Sequence Changes in an Antibody Fv Directed at a MazG Domain Protein

The target is the NTP pyrophosphohydrolase MazG putative catalytic core domain-containing protein from the Patescibacteria group.

Target sequence: MKTIQEWQKIISEATNRKFPNNVNKSQMDRVKSIKEQLEDVENSLKVEQGLLKNDDHAHQDPDHRIAALIANIFILAEMRGSKIEKELEKVLSWFQQTKV

Starting Fv, with VH and VL each numbered sequentially: VH: QVQLLESGGKLVKPGGSLRLSCAASGFTFRHYIIIWIRQAPGKGLEWISYIDPYFGGAIYADSLMGRFTISRDNAKNSLYLQMNSLRTEDTAVYYCARALVLPGRPWDPPPGLDHWGQGTLVTVSS VL: DIVMTQSPLSLPVTPGEPASISCRSSQSLLSSKGDNYLEWYLQKPGQSPQLLIYLASNRLSGVPDRFSGSGSGTDFTLKISRVEAEDAGVYYCMQTLKDPYTFGGGTKVEIK

All structures and outcomes described here are computational predictions, not measurements.

The first variant makes the change VH G104A, at a CDR-H3 glycine with no stable contact to the target. It is predicted to bind about as well as the starting design and is not kept. Alanine finds no lasting partner either, so the added methyl group appears to be tolerated but unused.

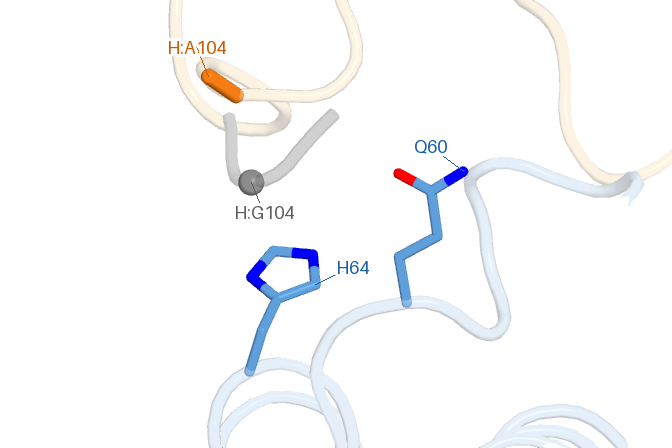
VH G104A near target Q60 and H64, with the old residue in gray, the new one in orange and the target residues in blue. The close-ups each come from a single predicted structure, whose polar contacts are dashed; some don't hold up in repeat predictions, and the text doesn't count them.

The second variant combines VH F55L and A58L in CDR-H2. VH F55 rests against target A71, N72 and I75 and hydrogen bonds through its backbone to target R30, while VH A58 only grazes target F19. The modelled interface weakens, and the pair is dropped. VH L55 keeps the R30 bond and the I75 contact and reaches target T15, but leaves A71 and N72; VH L58 merely brushes target F19 and N22. Backbone bonds from VH P53 to target Q37 and from VH G56 to target K25 also disappear, suggesting a less well seated loop.

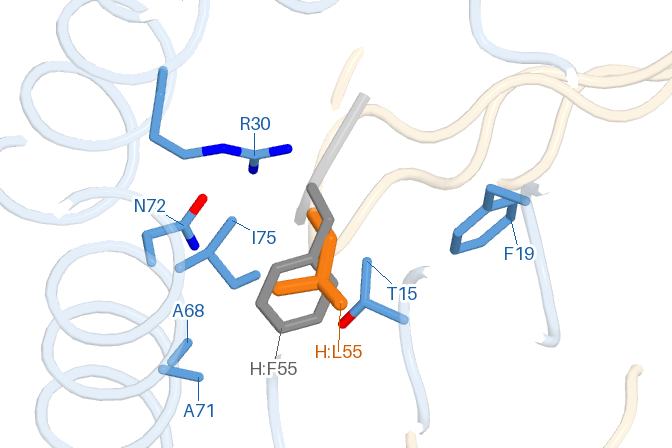
VH F55L among target T15, F19, R30, A68, A71, N72 and I75.

The next variant makes VH F55L alone, again replacing the ring that lies on target A71, N72 and I75. Its computed standing is far below the starting design, which is retained. Leucine keeps the backbone bond to target R30 but packs only against target T15. VH G56 loses its bond to target K25, and VH W107 loses target A68. A branched aliphatic side chain probably cannot cover this helical surface as the broad aromatic ring does.

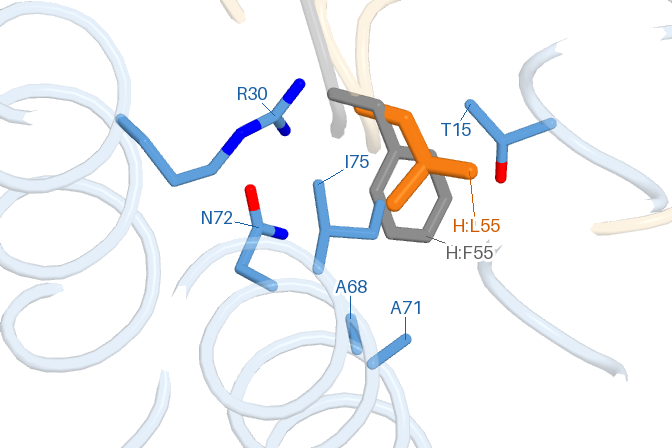
VH F55L with target T15, R30, A68, A71, N72 and I75.

In CDR-H1, VH Y32L replaces a tyrosine that lies against target D56 and hydrogen bonds to it. Compared with the starting design, predicted binding is roughly equivalent, and the change is not adopted. Leucine makes no persistent contact, but new hydrogen bonds join the VH T28 backbone to target D56 and VH H31 to the backbone of target A58. These neighbours may make up for the tyrosine.

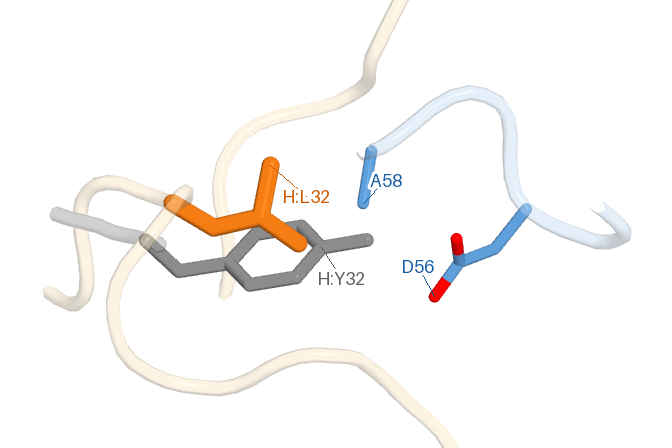
VH Y32L beside target D56 and A58.

VH G104R puts a long, positively charged side chain at the unengaged CDR-H3 glycine. With it in place, the binder is expected to match the starting design, so glycine stays. Arginine forms no stable contact. Elsewhere, VH T28 bonds to target D56 and VH F55 meets target F19, while VH H31 stops packing against target D40. As with alanine, the side chain seems to contribute little to the interface.

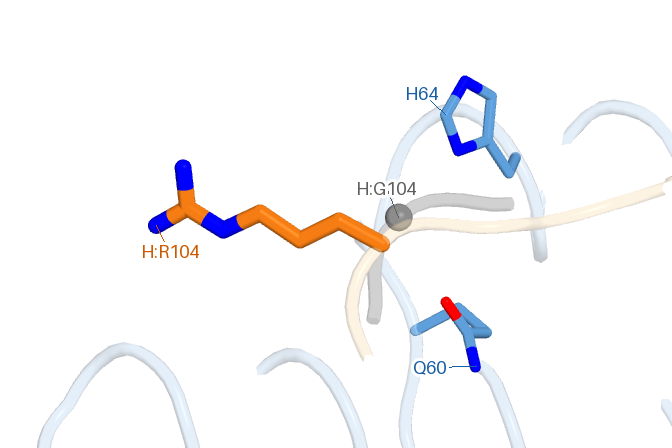
VH G104R near target Q60 and H64.

VH Y50W enlarges a CDR-H2 aromatic residue that only skims target K18. The prediction makes this a gain for binding, and the variant becomes the best design so far. Tryptophan settles against target F19, which VH D52 and I59 also contact in the starting design. Its larger ring system probably reaches nonpolar surface that tyrosine leaves uncovered.

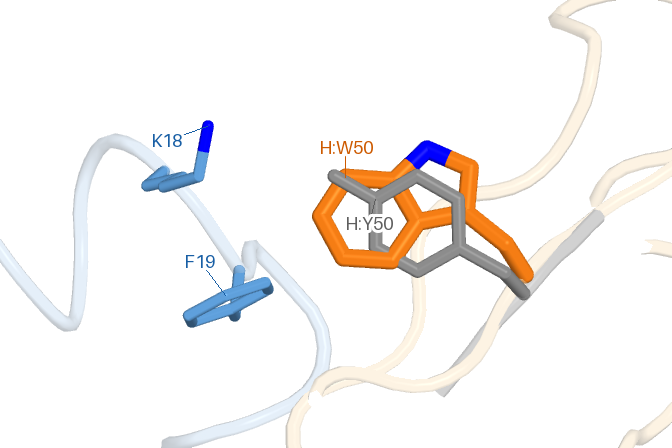
VH Y50W with target K18 and F19.

On this background, VH R30H replaces a CDR-H1 arginine that lies along target E36 and forms salt bridges with target E39 and D40. The resulting binder is predicted to underperform the best design so far and is set aside. Histidine still touches E36, but the salt bridges vanish, as does the packing of VH H31 against target H59. Shorter and mostly uncharged at neutral pH, histidine is likely a poor complement to this acidic patch.

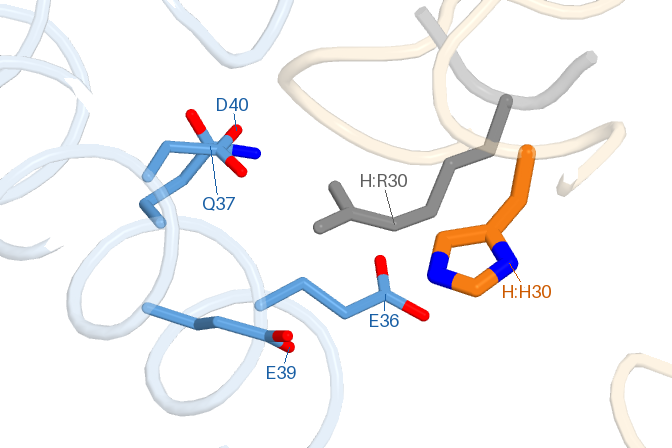
VH R30H with target E36, Q37, E39 and D40.

VH G56N adds a polar side chain to a CDR-H2 glycine whose backbone bonds to target K25. The modelled interface remains about as strong, and the change is not carried forward. Asparagine preserves that bond and adds hydrogen bonds to target S33 and E36. However, target H64 loses its hydrogen bonds with VH Y54 and W107, along with its packing against Y54. The gains and losses may cancel.

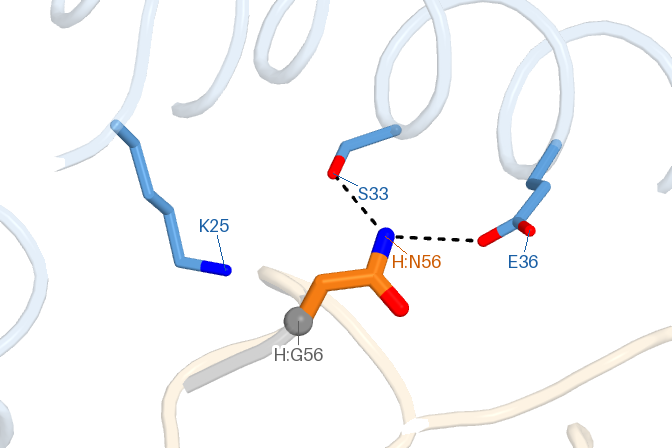
VH G56N beside target K25, S33 and E36.

VH D52G removes a CDR-H2 side chain that sits against target F19. This variant ranks far below the best design so far in predicted binding and is rejected. Its placement on the target is too uncertain for contacts to explain the result. One possibility is that glycine both removes support for F19 and makes the loop too flexible.

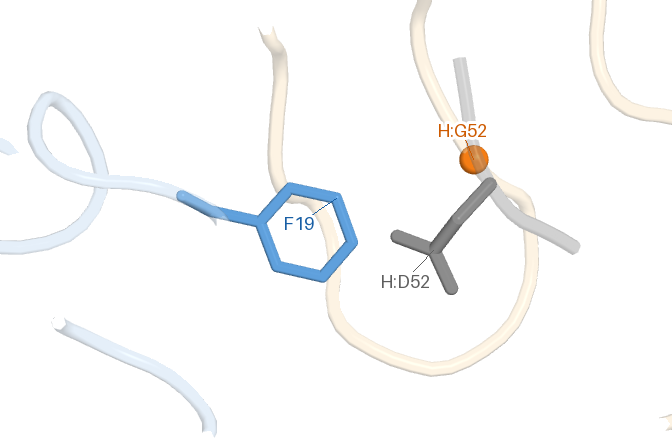
VH D52G next to target F19.

VH A58L is now made without a change at position 55, enlarging the alanine at the edge of target F19. Relative to the best design so far, computed binding is about equal, and alanine is retained. Leucine makes only glancing contact with target F19, N21 and K25, so its extra nonpolar surface probably remains largely unburied.

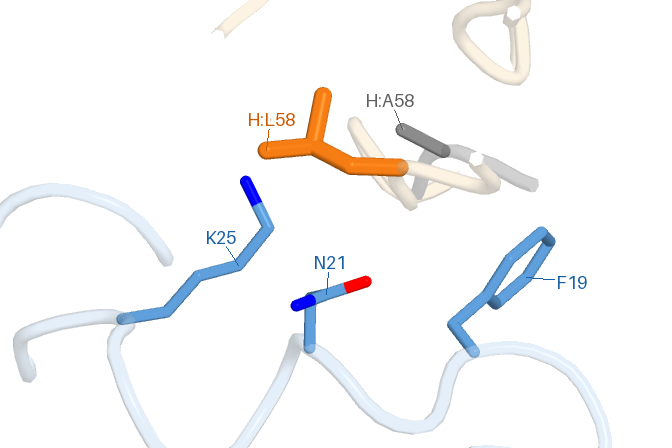
VH A58L near target F19, N21 and K25.

The next variant pairs VH P53F with Y54N. The proline backbone bonds to target Q37, while the tyrosine lies against target H64 and R65, hydrogen bonds to H64 and makes a backbone bond to target N72. With both changes in place, predicted binding falls below the best design so far, and neither is kept. The backbone bonds survive, VH F53 packs against R65, and VH N54 hydrogen bonds to it. Yet neither position 54 nor VH W107 now holds target H64. That loss may outweigh the new contacts, although the effects of the two changes cannot be separated.

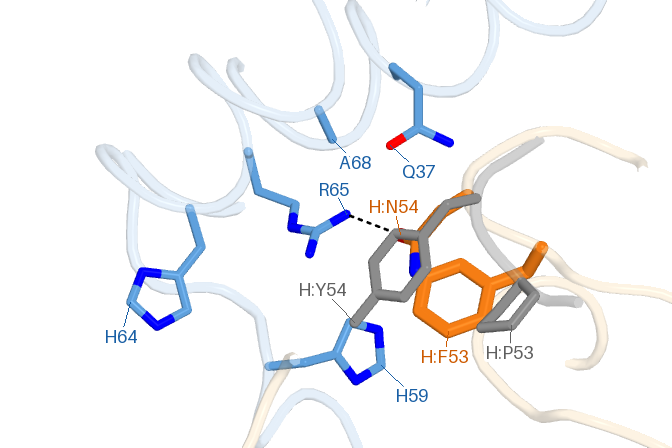
VH P53F and Y54N with target Q37, H59, H64, R65 and A68.

VH I34M and P106Y are made together, at a CDR-H1 isoleucine with no lasting target contact and a CDR-H3 proline that touches target H64. The pair counts as a predicted gain for binding and gives the new best design so far. Methionine also stays out of steady contact, whereas tyrosine spans target D61 and H64, plausibly covering more surface than proline can. VH T28 gains a hydrogen bond to target D56, and the backbones of VH G56 and A58 bond to target N21. Salt bridges from VH R72 to target E36 and from VL D99 to target K18 are lost, as is the VH W107 hydrogen bond to H64. This variant alone cannot assign the gain to either change.

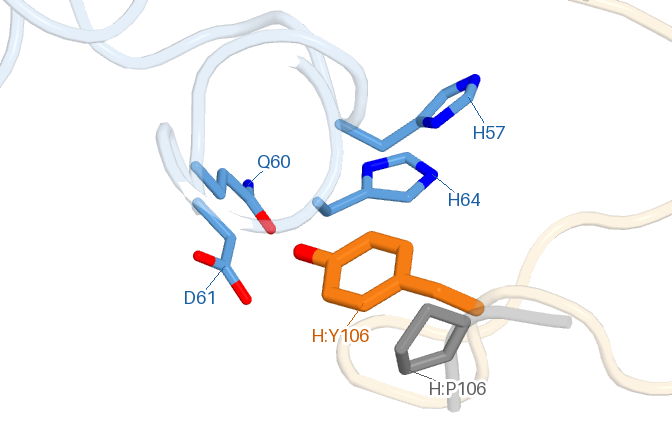
VH P106Y with target H57, Q60, D61 and H64.

VH F55G removes the ring that now contacts target F19, A71, N72 and I75. The glycine variant is predicted to bind far less well than the best design so far and is discarded. No reliable bound arrangement emerges, so its contacts are unknown. Together with the leucine result, this suggests that the ring anchors CDR-H2.

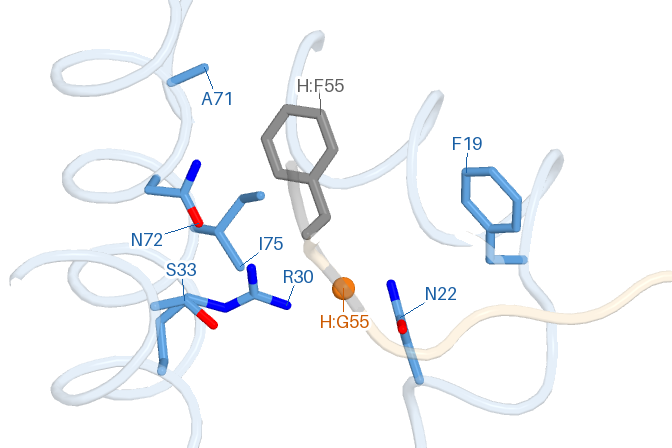
VH F55G among target F19, N22, R30, S33, A71, N72 and I75.

VH Y106P restores proline in place of the tyrosine on target D61 and H64, leaving VH M34 in place. The modelled interface becomes weaker, so tyrosine stays. Proline retains H64 but loses D61, and new contacts from VH Y32 to target D56 and A58 and from the VH F55 backbone to target K25 apparently do not compensate. Because this reversal isolates position 106, it supports a contribution from the tyrosine itself, probably through broader packing.

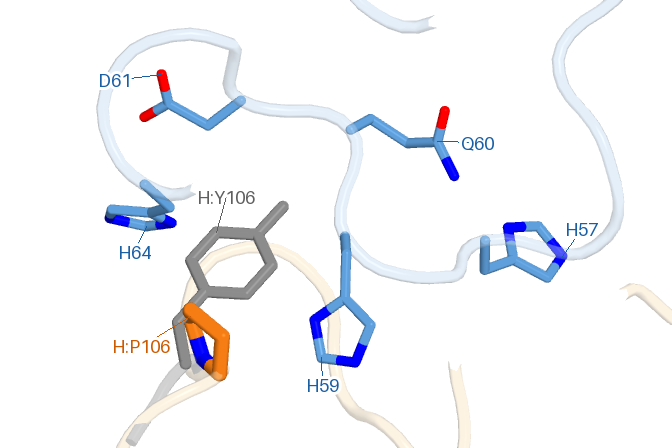
VH Y106P with target H57, H59, Q60, D61 and H64.

VH T28V and F55S together remove a hydrogen bond to target D56 and the ring lying on target F19, A71, N72 and I75. The computed standing is far below the best design so far, and the pair is not kept. The complex cannot be modelled with confidence. Loss of the ring is a likely cause given the other variants at position 55, but T28V is not tested alone and may contribute.

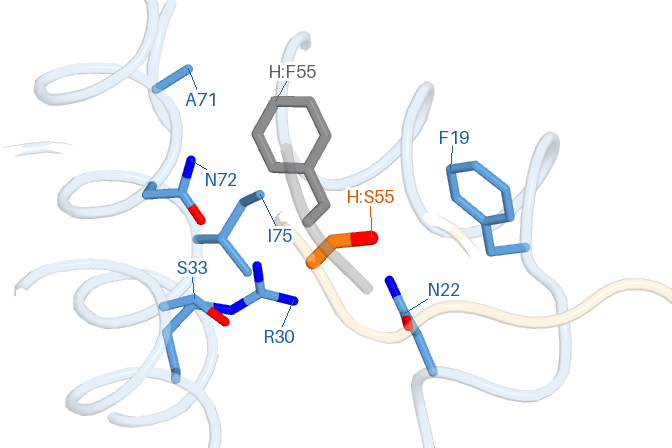
VH F55S among target F19, N22, R30, S33, A71, N72 and I75.

The best design overall carries VH I34M, Y50W and P106Y, with VL unchanged. It is predicted to bind far better than the starting design, and its interface is modelled with confidence.

Final sequence: VH: QVQLLESGGKLVKPGGSLRLSCAASGFTFRHYIMIWIRQAPGKGLEWISWIDPYFGGAIYADSLMGRFTISRDNAKNSLYLQMNSLRTEDTAVYYCARALVLPGRYWDPPPGLDHWGQGTLVTVSS VL: DIVMTQSPLSLPVTPGEPASISCRSSQSLLSSKGDNYLEWYLQKPGQSPQLLIYLASNRLSGVPDRFSGSGSGTDFTLKISRVEAEDAGVYYCMQTLKDPYTFGGGTKVEIK

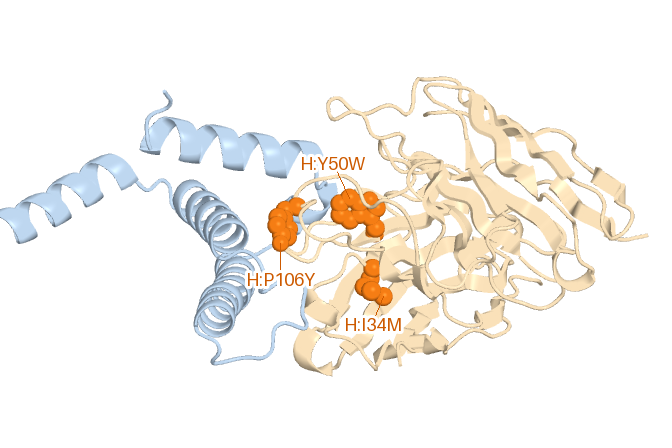
The whole final complex, with the target in pale blue, the binder in pale orange and the side chains that differ from the start as orange spheres.

The predictions favor an interface carried by VH, with large aromatic side chains on the target's helices and around target F19. Phenylalanine at VH 55 covers target F19, A71, N72 and I75, and tryptophan at VH 50 adds packing on target K18 and F19. Tyrosines at VH 54 and 106, together with VH W107, gather around target H64. The acidic patch at target E39 and D40 is better served by arginine than histidine at VH 30, with neighbouring VH H31 hydrogen bonding to target D40 and D56. Aspartate at VH 52 is worth preserving, possibly for the shape of CDR-H2, whose backbone bonds to target N21, K25, R30, Q37 and N72.

The predictions disfavor smaller side chains at VH 55, glycine at VH 52, loss of the VH R30 salt bridges and the paired change VH P53F and Y54N. The changes tried singly at VH 32, 56, 58 and 104 are tolerated without clear benefit. Added bulk is therefore expected to help where it lies firmly against the target, and to do little where it only grazes the surface or trades one set of contacts for another.